# A minibinder against a Cellulomonas DUF5655 protein

A tyrosine on one of the target's strands stood out at this site, with binder side chains gathered around it and a cluster of basic residues nearby. The target was a DUF5655 domain-containing protein from Cellulomonas, and its partner was a 75-residue minibinder. Nobody measured binding here; every structure and outcome came from a prediction model.

The target sequence: MTIRTGEGKGLARVIVASDRRARPDPGRVAERARRRTIVRMADDAPRTWTVDDHLRDADPAHVELWHRVVALVEACGPVTVLAHQTTVTFAGERRGFAGARPTRHGVDGFLDLQRPLGPDRRIRRVSPYTKRLFVHQFRVTSADDLDDAFEGWVREAYAVGAGAHLR

The starting binder: MEKTLVAIIEYYHNGNKMYAAIFKKDGKYYVEISDPDEYKENPYSKDKAYTLEKIKYLPMLYRLVKEVIKELEEE

The two are predicted to dock like this:
């Protein structure tokens, strides 16, 4: 089965389950279904994004705040900084765990945590994400927002980047 | 009745390979999102399958899931 998304560049592969609903064997995985690939064909060369693509037109005060967020992330340990079209993300040994970009409001970003946080004015949305993780969309507007609690959340996310959610 | 797996989408989000397993129960569709390590550990975990409404905040995935469901229903 070939499926066209009609959206920007992306590659997706679809594995269609052919088994009818029956009492599943606990030891079996339904990945025996015939494999399908959704391919978005692009006419252009792949685009490369940089951190500067996110910073160069932003408010200098918000760029400085962004650097403070990055410093908290890097203080946790080794991290890979990756630029995408939509944001800048941070990856640990096992996976990405956070992202941040400067916006007109301050710094917007996300943290992948093993638990949903309770109410906090810096957390704009908490959403279920993967089987073990909740994504927290944050906005910080000043250096005062980067307190011990926020730093603790960054450390929790860094642990996810190292695979803490798998234990 | 339990949710029945109907498809798995392998896709990329922010450079990370991800899996979205699509289930059907009583005419409704559900999606379970996993990273590769979570997928290998337990590729069939009905407890964390979300309604389509709950994944709207991921617009690319939401559209992919809707397209897959459309194609499945046309077969």
């Amino acid at each position: 089965m070939t499926i066209r998304t009609g959206e920007g560049k992306g590659l997706a592969r679809v594995i269609v389950a052919s088994d009818r609903r029956a009492r599943p064997d606990p030891g079996r995985v339904a990945e025996r279904a015939r494999r399908r690939t959704i391919v978005r064909m692009a006419d252009d060369a792949p685009r490369t994004w940089t951190v500067d693509d996110h910073l160069r037109d932003a408010d200098p005060a918000h760029v400085e705040l962004w650097h403070r967020v990055v410093a908290l992330v890097e203080a946790c340990g080794p991290v890979t900084v990756l630029a995408h079209q939509t944001t800048v993300t941070f990856a640990g040994e096992r996976r990405g765990f956070a992202g941040a970009r400067p916006t007109r409001h301050g710094v917007d970003g996300f943290l992948d945590l093993q638990r949903p946080l309770g109410p906090d004015r810096r957390i704009r949305r908490v959403s279920p994400y993967t089987k073990r993780l909740f994504v927290h969309q944050f906005r910080v507007t000043s250096a005062d927002d980067l307190d011990d609690a926020f730093e603790g959340w960054v450390r929790e996310a860094y642990a996810v980047g190292a695979g803490a959610h798998l234990r | 009745m339990e949710k029945t797996l109907v498809a798995i989408i392998e896709y990329y989000h922010n450079g990370n390979k991800m899996y979205a397993a699509i289930f059907k129960k009583d005419g409704k569709y559900y999606v379970e999102i996993s990273d590769p390590d979570e997928y290998k550990e337990n590729p069939y975990s009905k407890d964390k399958a979300y309604t389509l409404e709950k994944i709207k905040y991921l617009p690319m995935l939401y559209r992919l899931v809707k397209e897959v469901i459309k194609e499945l229903e046309e077969e």

At the outset, the binder's first strand paired with the target strand running from Arg13 to Ala17. The binder's His13, Met18, Ile33 and Leu58 surrounded that target tyrosine, Tyr129, while an acidic stretch faced the target's Arg94, Arg95 and Arg132. Each variant was made from the best binder so far, which I'll call the working design.

1. The first replacement was isoleucine in place of Glu32, and the result was a looser predicted binder than the starting design. On the binder's third strand, the glutamate had rested against target Lys131, which isoleucine only grazed. The binder shifted, and its Tyr57 lost contact with target Ser127 and a hydrogen bond to the backbone of target Pro128. That wider movement may have mattered more than the local change. The starting design stayed.

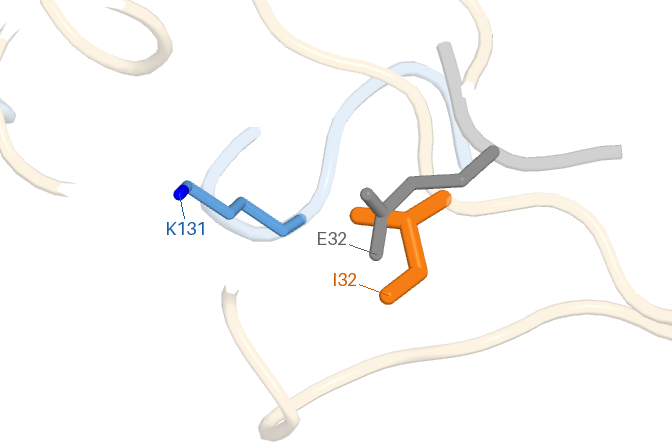
Isoleucine in place of Glu32 beside target Lys131, with the old side chain gray, the new one orange and the target blue. Throughout, dashed lines are the polar contacts of just the one model drawn; the text counts only contacts that most of the models share.

2. With valine in place of Tyr12, the binder's modelled hold on the target tightened. This first-strand position hardly met the target: tyrosine had brushed target Leu11, and valine brushed target Ala42. Those contacts did not explain the gain, although valine, branched close to the backbone, generally suits a strand and may have steadied this one. Val12 was carried forward.

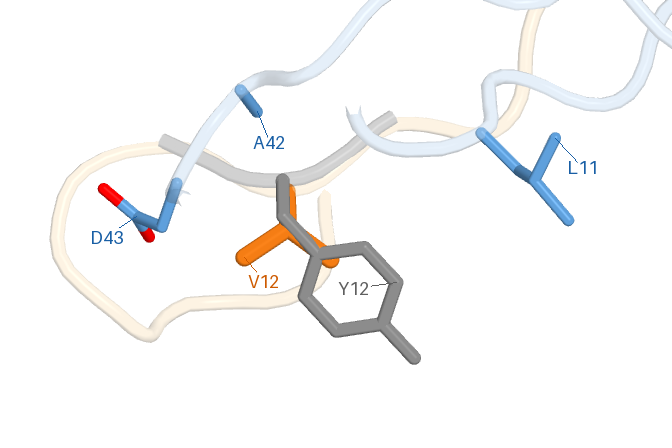
Valine in place of Tyr12, with target Leu11, Ala42 and Asp43.

3. According to the model, leucine in place of Lys40 probably lowered affinity a great deal. Neither side chain, on the binder's first helix, kept up any contact with the target. Elsewhere, binder Leu64 left target Ala12 and binder Glu38 met target Lys131, which hardly accounted for so large a loss. Lysine was kept.

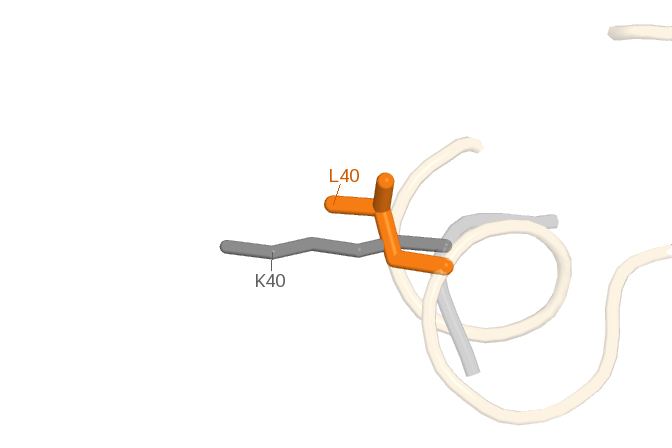
Leucine in place of Lys40, with no target residue near enough to draw.

4. Alanine in place of Glu32 and glutamate in place of Tyr57, set together against the working design, came out better in the prediction. Ala32 gave up the contact with target Lys131. On the second helix, Tyr57 had lain against target Ser127 and Val135 and bonded to the backbone of Pro128; Glu57 instead made a hydrogen bond to target Ser127 and a backbone hydrogen bond with target Arg125. Binder Ile8, Asn16 and Lys54 gained contacts, while binder Val6 and Leu72 lost theirs with target Ala17 and Val16. Neither replacement could take the credit alone, and both were carried forward.

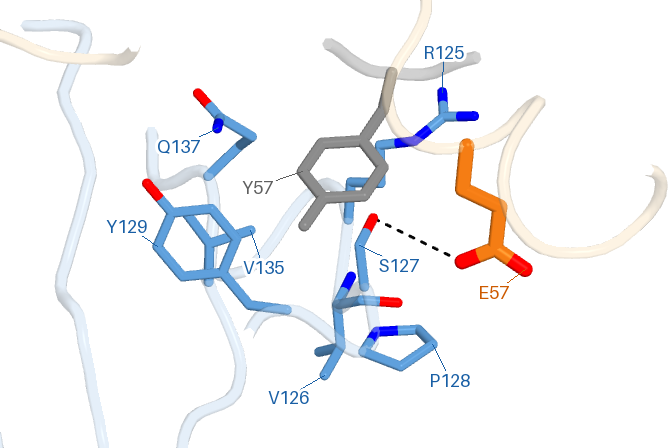
Glutamate in place of Tyr57, with target Arg125 through Tyr129, Val135 and Gln137.

5. Given isoleucine in place of Val68, the binder was expected to bind about as before. From the third helix, valine had touched target Ile3 and Val14, whereas isoleucine kept only Ile3. This nonpolar patch apparently accepted either side chain without rewarding the extra carbon, and valine stayed.

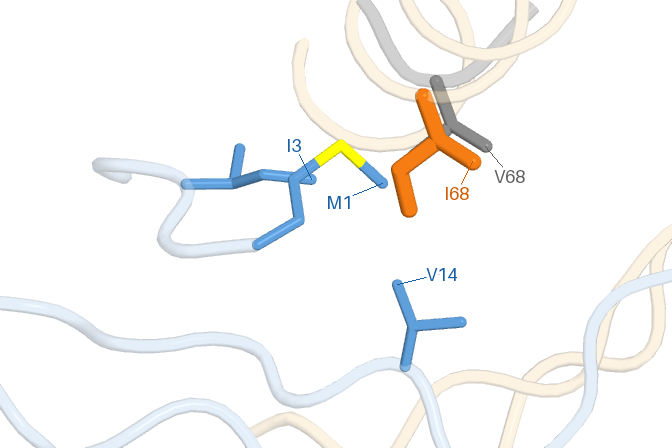
Isoleucine in place of Val68, near target Met1, Ile3 and Val14.

6. Next came valine in place of Lys17, which gave a looser predicted binder than the working design. Neither residue made lasting contact with the target from this second-strand position, so the interface offered no explanation. A taste for strands was evidently not enough to make valine useful everywhere, and the variant was set aside.

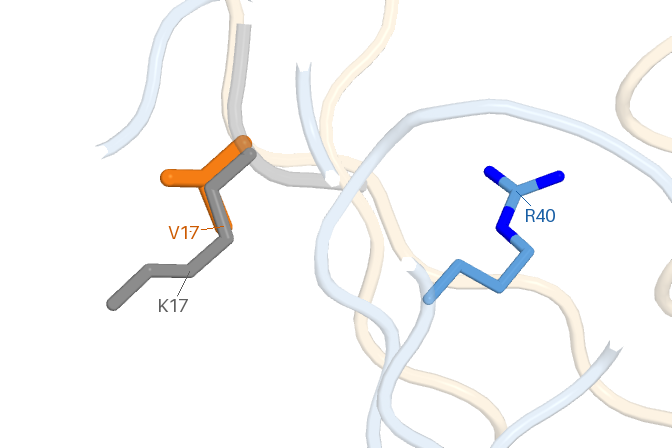
Valine in place of Lys17, with target Arg40.

7. With methionine in place of Ile9 and tyrosine in place of Asp37, the computed hold loosened sharply. On the first strand, Ile9 had only skimmed target Ala12, Arg13 and Val14, and methionine settled against Val14. On the first helix, Tyr37 still touched target Leu166, but exchanged the salt bridge with target Arg94 for a hydrogen bond and packing. Binder Glu38 also lost touch with target His165. Losing the charge pair plausibly hurt, though the two replacements could not be separated. Neither was kept.

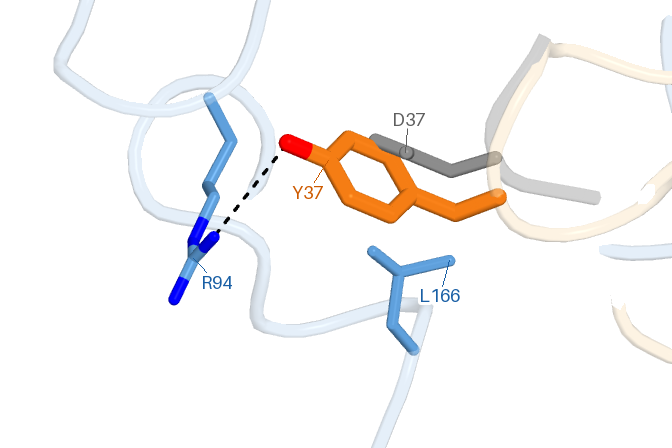
Tyrosine in place of Asp37, beside target Arg94 and Leu166.

8. By the model's account, lysine in place of Glu57 probably boosted affinity. Glutamate's bonds to target Arg125 and Ser127 gave way to a backbone hydrogen bond and packing with Ser127. Binder Leu58 also reached that serine and binder Asp47 met target Lys131, while binder Lys54 left target Pro128. Since both charges had now appeared at position 57 in improved variants, fit along the target strand may have counted for more than charge. Lys57 joined the working design.

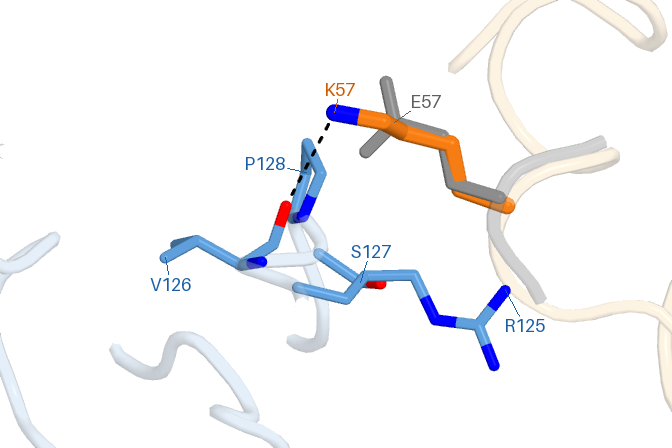
Lysine in place of Glu57, along target Arg125, Val126, Ser127 and Pro128.

9. Carrying lysine in place of Ile9 and asparagine in place of Asp47, the binder was predicted to bind far less readily. Lys9 leaned on target Ile15, where isoleucine had grazed target Ala12 and Arg13, and the loop residue Asn47 let go of target Lys131. The binder moved, and its Val6 and Ile8 lost backbone hydrogen bonds to target Ser18 and Ile15. Disturbed strand pairing was a likely cause, but either replacement could have contributed. Both were dropped.

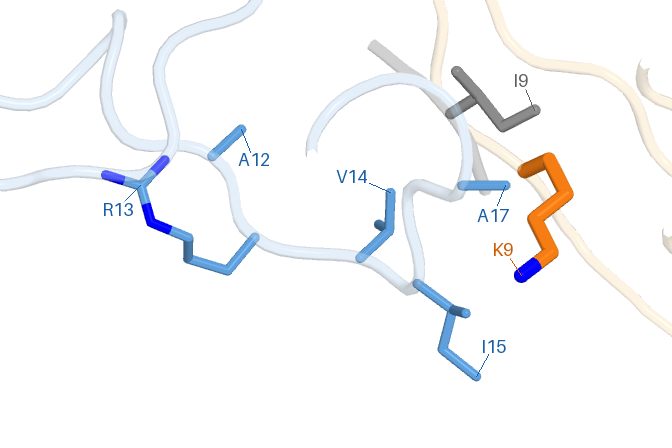
Lysine in place of Ile9, with target Ala12 through Ile15 and Ala17.

10. The replacement evaluated next was tyrosine in place of Glu71, and the variant was computed to be about as tight a binder as the working design. Both side chains lay against target Met1 from the third helix. Meanwhile, target Lys131 traded its contact with binder Asp47 for a hydrogen bond to binder Ser45. An aromatic ring seemed to add little here, so glutamate remained.

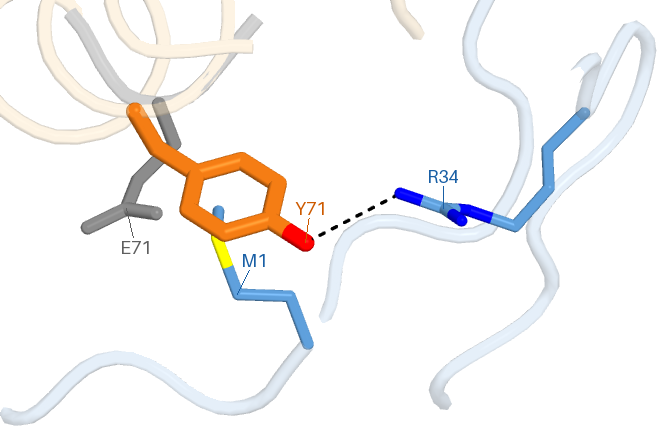
Tyrosine in place of Glu71, with target Met1 and Arg34.

11. With methionine in place of Ser34, the predicted hold loosened. Either residue made only glancing contact with target Thr130 from the third strand, but the neighbours changed. Binder Asp35 stopped packing against target Arg95, and binder Glu38 lost its hydrogen bond and packing with target Thr130, although it gained a salt bridge to target Arg132. The longer side chain may have unsettled the acidic stretch. Serine was retained.

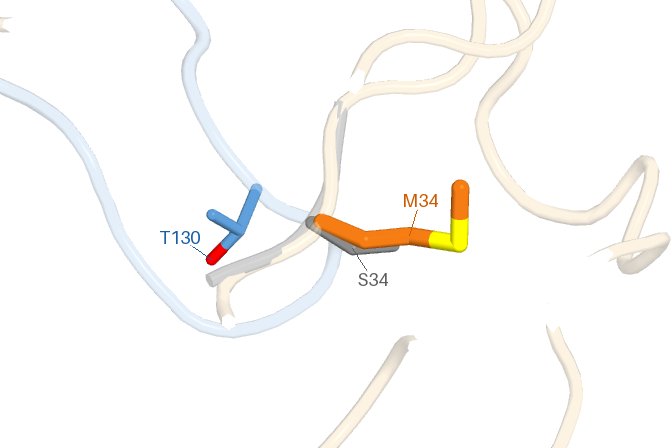
Methionine in place of Ser34, next to target Thr130.

12. In the model, tyrosine in place of Ile9 probably cut affinity severely. The ring pressed against target Ala12, Arg13 and Val14, where isoleucine had made only light contact, but binder Val68 lost target Met1 and Val14. Added bulk on the strand may have displaced the third helix. This time position 9 had changed alone, and the result fitted the earlier pairs in suggesting a need for a compact, branched side chain. Ile9 stayed.

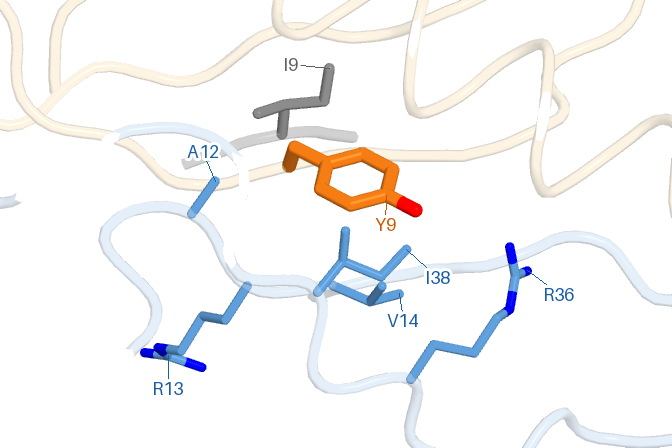
Tyrosine in place of Ile9, among target Ala12, Arg13, Val14, Arg36 and Ile38.

13. Phenylalanine in place of Ile8 and methionine in place of Tyr50, compared with the working design, were predicted to be far worse. Ile8 had joined target Ile15 and Val16 through both backbone hydrogen bonds and packing, and the loop residue Tyr50 had covered target Pro128. The model could not place this variant reliably, so there were no new contacts to read. A ring might have crowded the paired strands, or the proline might have missed its aromatic partner. Neither replacement was adopted.

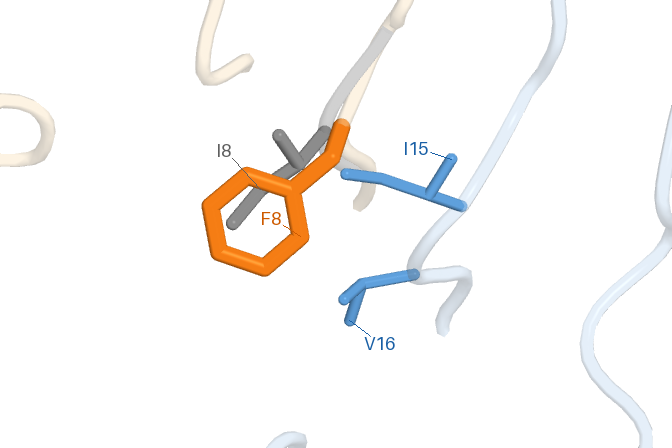
Phenylalanine in place of Ile8, overlaid on the earlier design's pose beside target Ile15 and Val16.

14. Given glutamine in place of Glu38, the binder was expected to bind much less readily. From the first helix, glutamate had hydrogen-bonded to target Thr130 and nestled against it and target Arg132 and His165. With glutamine, no trustworthy arrangement of the complex emerged. Because the two side chains are nearly the same size, the likeliest inference was that this basic region favored the negative charge. Glutamate was kept.

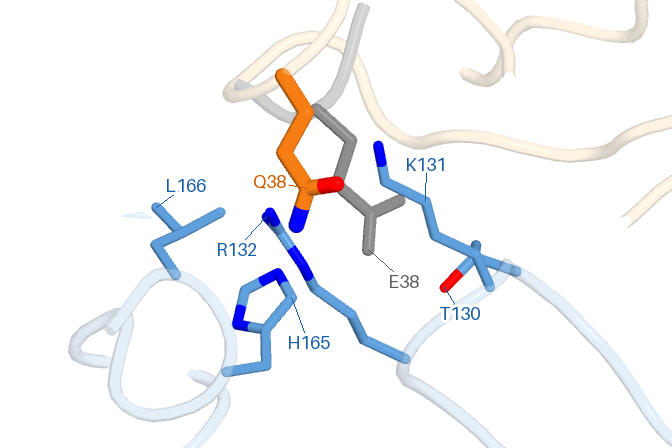
Glutamine in place of Glu38, laid onto the earlier design's pose with target Thr130, Lys131, Arg132, His165 and Leu166.

15. Then it was alanine in place of Tyr11, which made a far looser predicted binder than the working design. The first-strand tyrosine had rested on target Ala12, and without it the binder's position became uncertain. Alanine removed the whole ring, which may have supported the binder's own fold as well as that contact. The working design was left as it was.

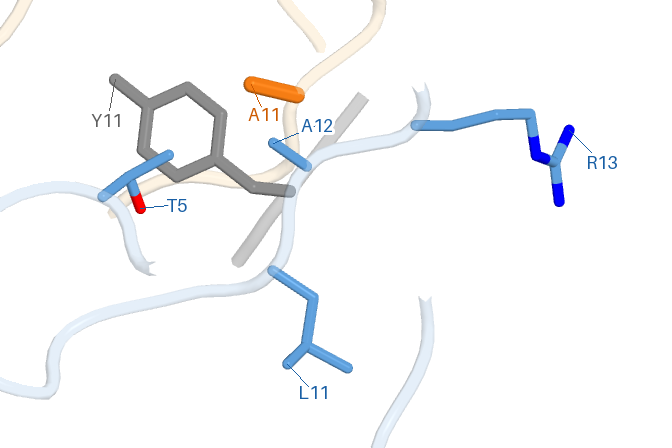
Alanine in place of Tyr11, with target Thr5, Leu11, Ala12 and Arg13.

16. With methionine in place of Tyr19 and tyrosine in place of Ile33, the modelled hold loosened greatly. Tyr19, on the second strand, had lain against target Ile15, and Ile33, on the third, against target Tyr129 and Thr130. The model found no dependable placement for the variant. Two packing sites had changed shape at once, so neither could be singled out, and both replacements were discarded.

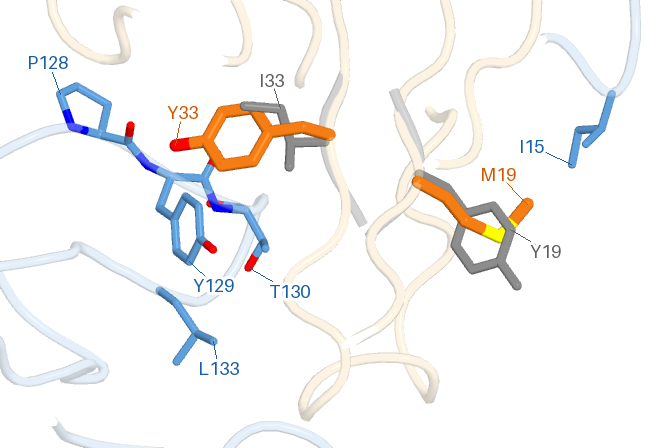
Methionine in place of Tyr19 and tyrosine in place of Ile33, overlaid on the earlier design's pose with target Ile15, Pro128, Tyr129, Thr130 and Leu133.

The best design overall was therefore the eighth variant, with valine in place of Tyr12, alanine in place of Glu32 and lysine in place of Tyr57. It was predicted to bind far better than the start, and its interface was modelled with confidence.

Its sequence: MEKTLVAIIEYVHNGNKMYAAIFKKDGKYYVAISDPDEYKENPYSKDKAYTLEKIKKLPMLYRLVKEVIKELEEE

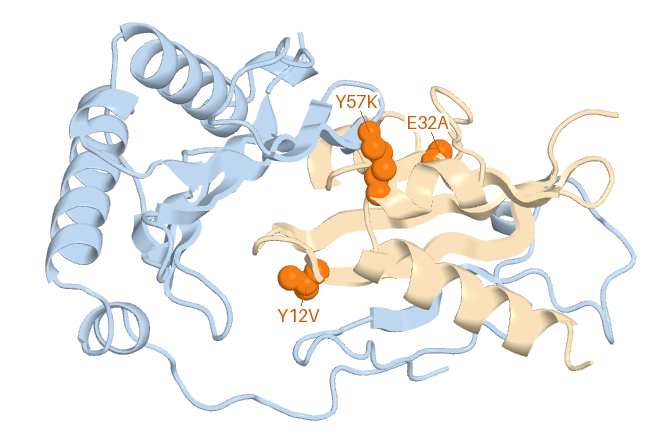
The whole final complex, with the target pale blue, the binder pale orange and the side chains that differ from the start as orange spheres.

So what did this target want? The predictions favored a first strand whose Val6, Ile8, Glu10 and Val12 paired backbone to backbone with the target between Leu11 and Ser18. Along that binder strand, they preferred isoleucine at 9, tyrosine over alanine at 11 and valine over tyrosine at 12. Binder Tyr19, Ile33 and Tyr50 supplied packing against target Ile15, Tyr129 and Pro128, respectively, though each was changed only as part of a pair.

They also favored acidic side chains facing the target's arginines, at binder positions 35, 37, 38 and 41, with the clearest evidence for Glu38. Binder Lys57 suited the stretch around target Ser127, while binder positions 68 and 71 tolerated the alternatives tried. What the predictions counselled against was neutralizing Glu38, adding bulk at binder positions 9 or 34, and assuming that residues without target contacts, such as binder Lys17 and Lys40, were free to change.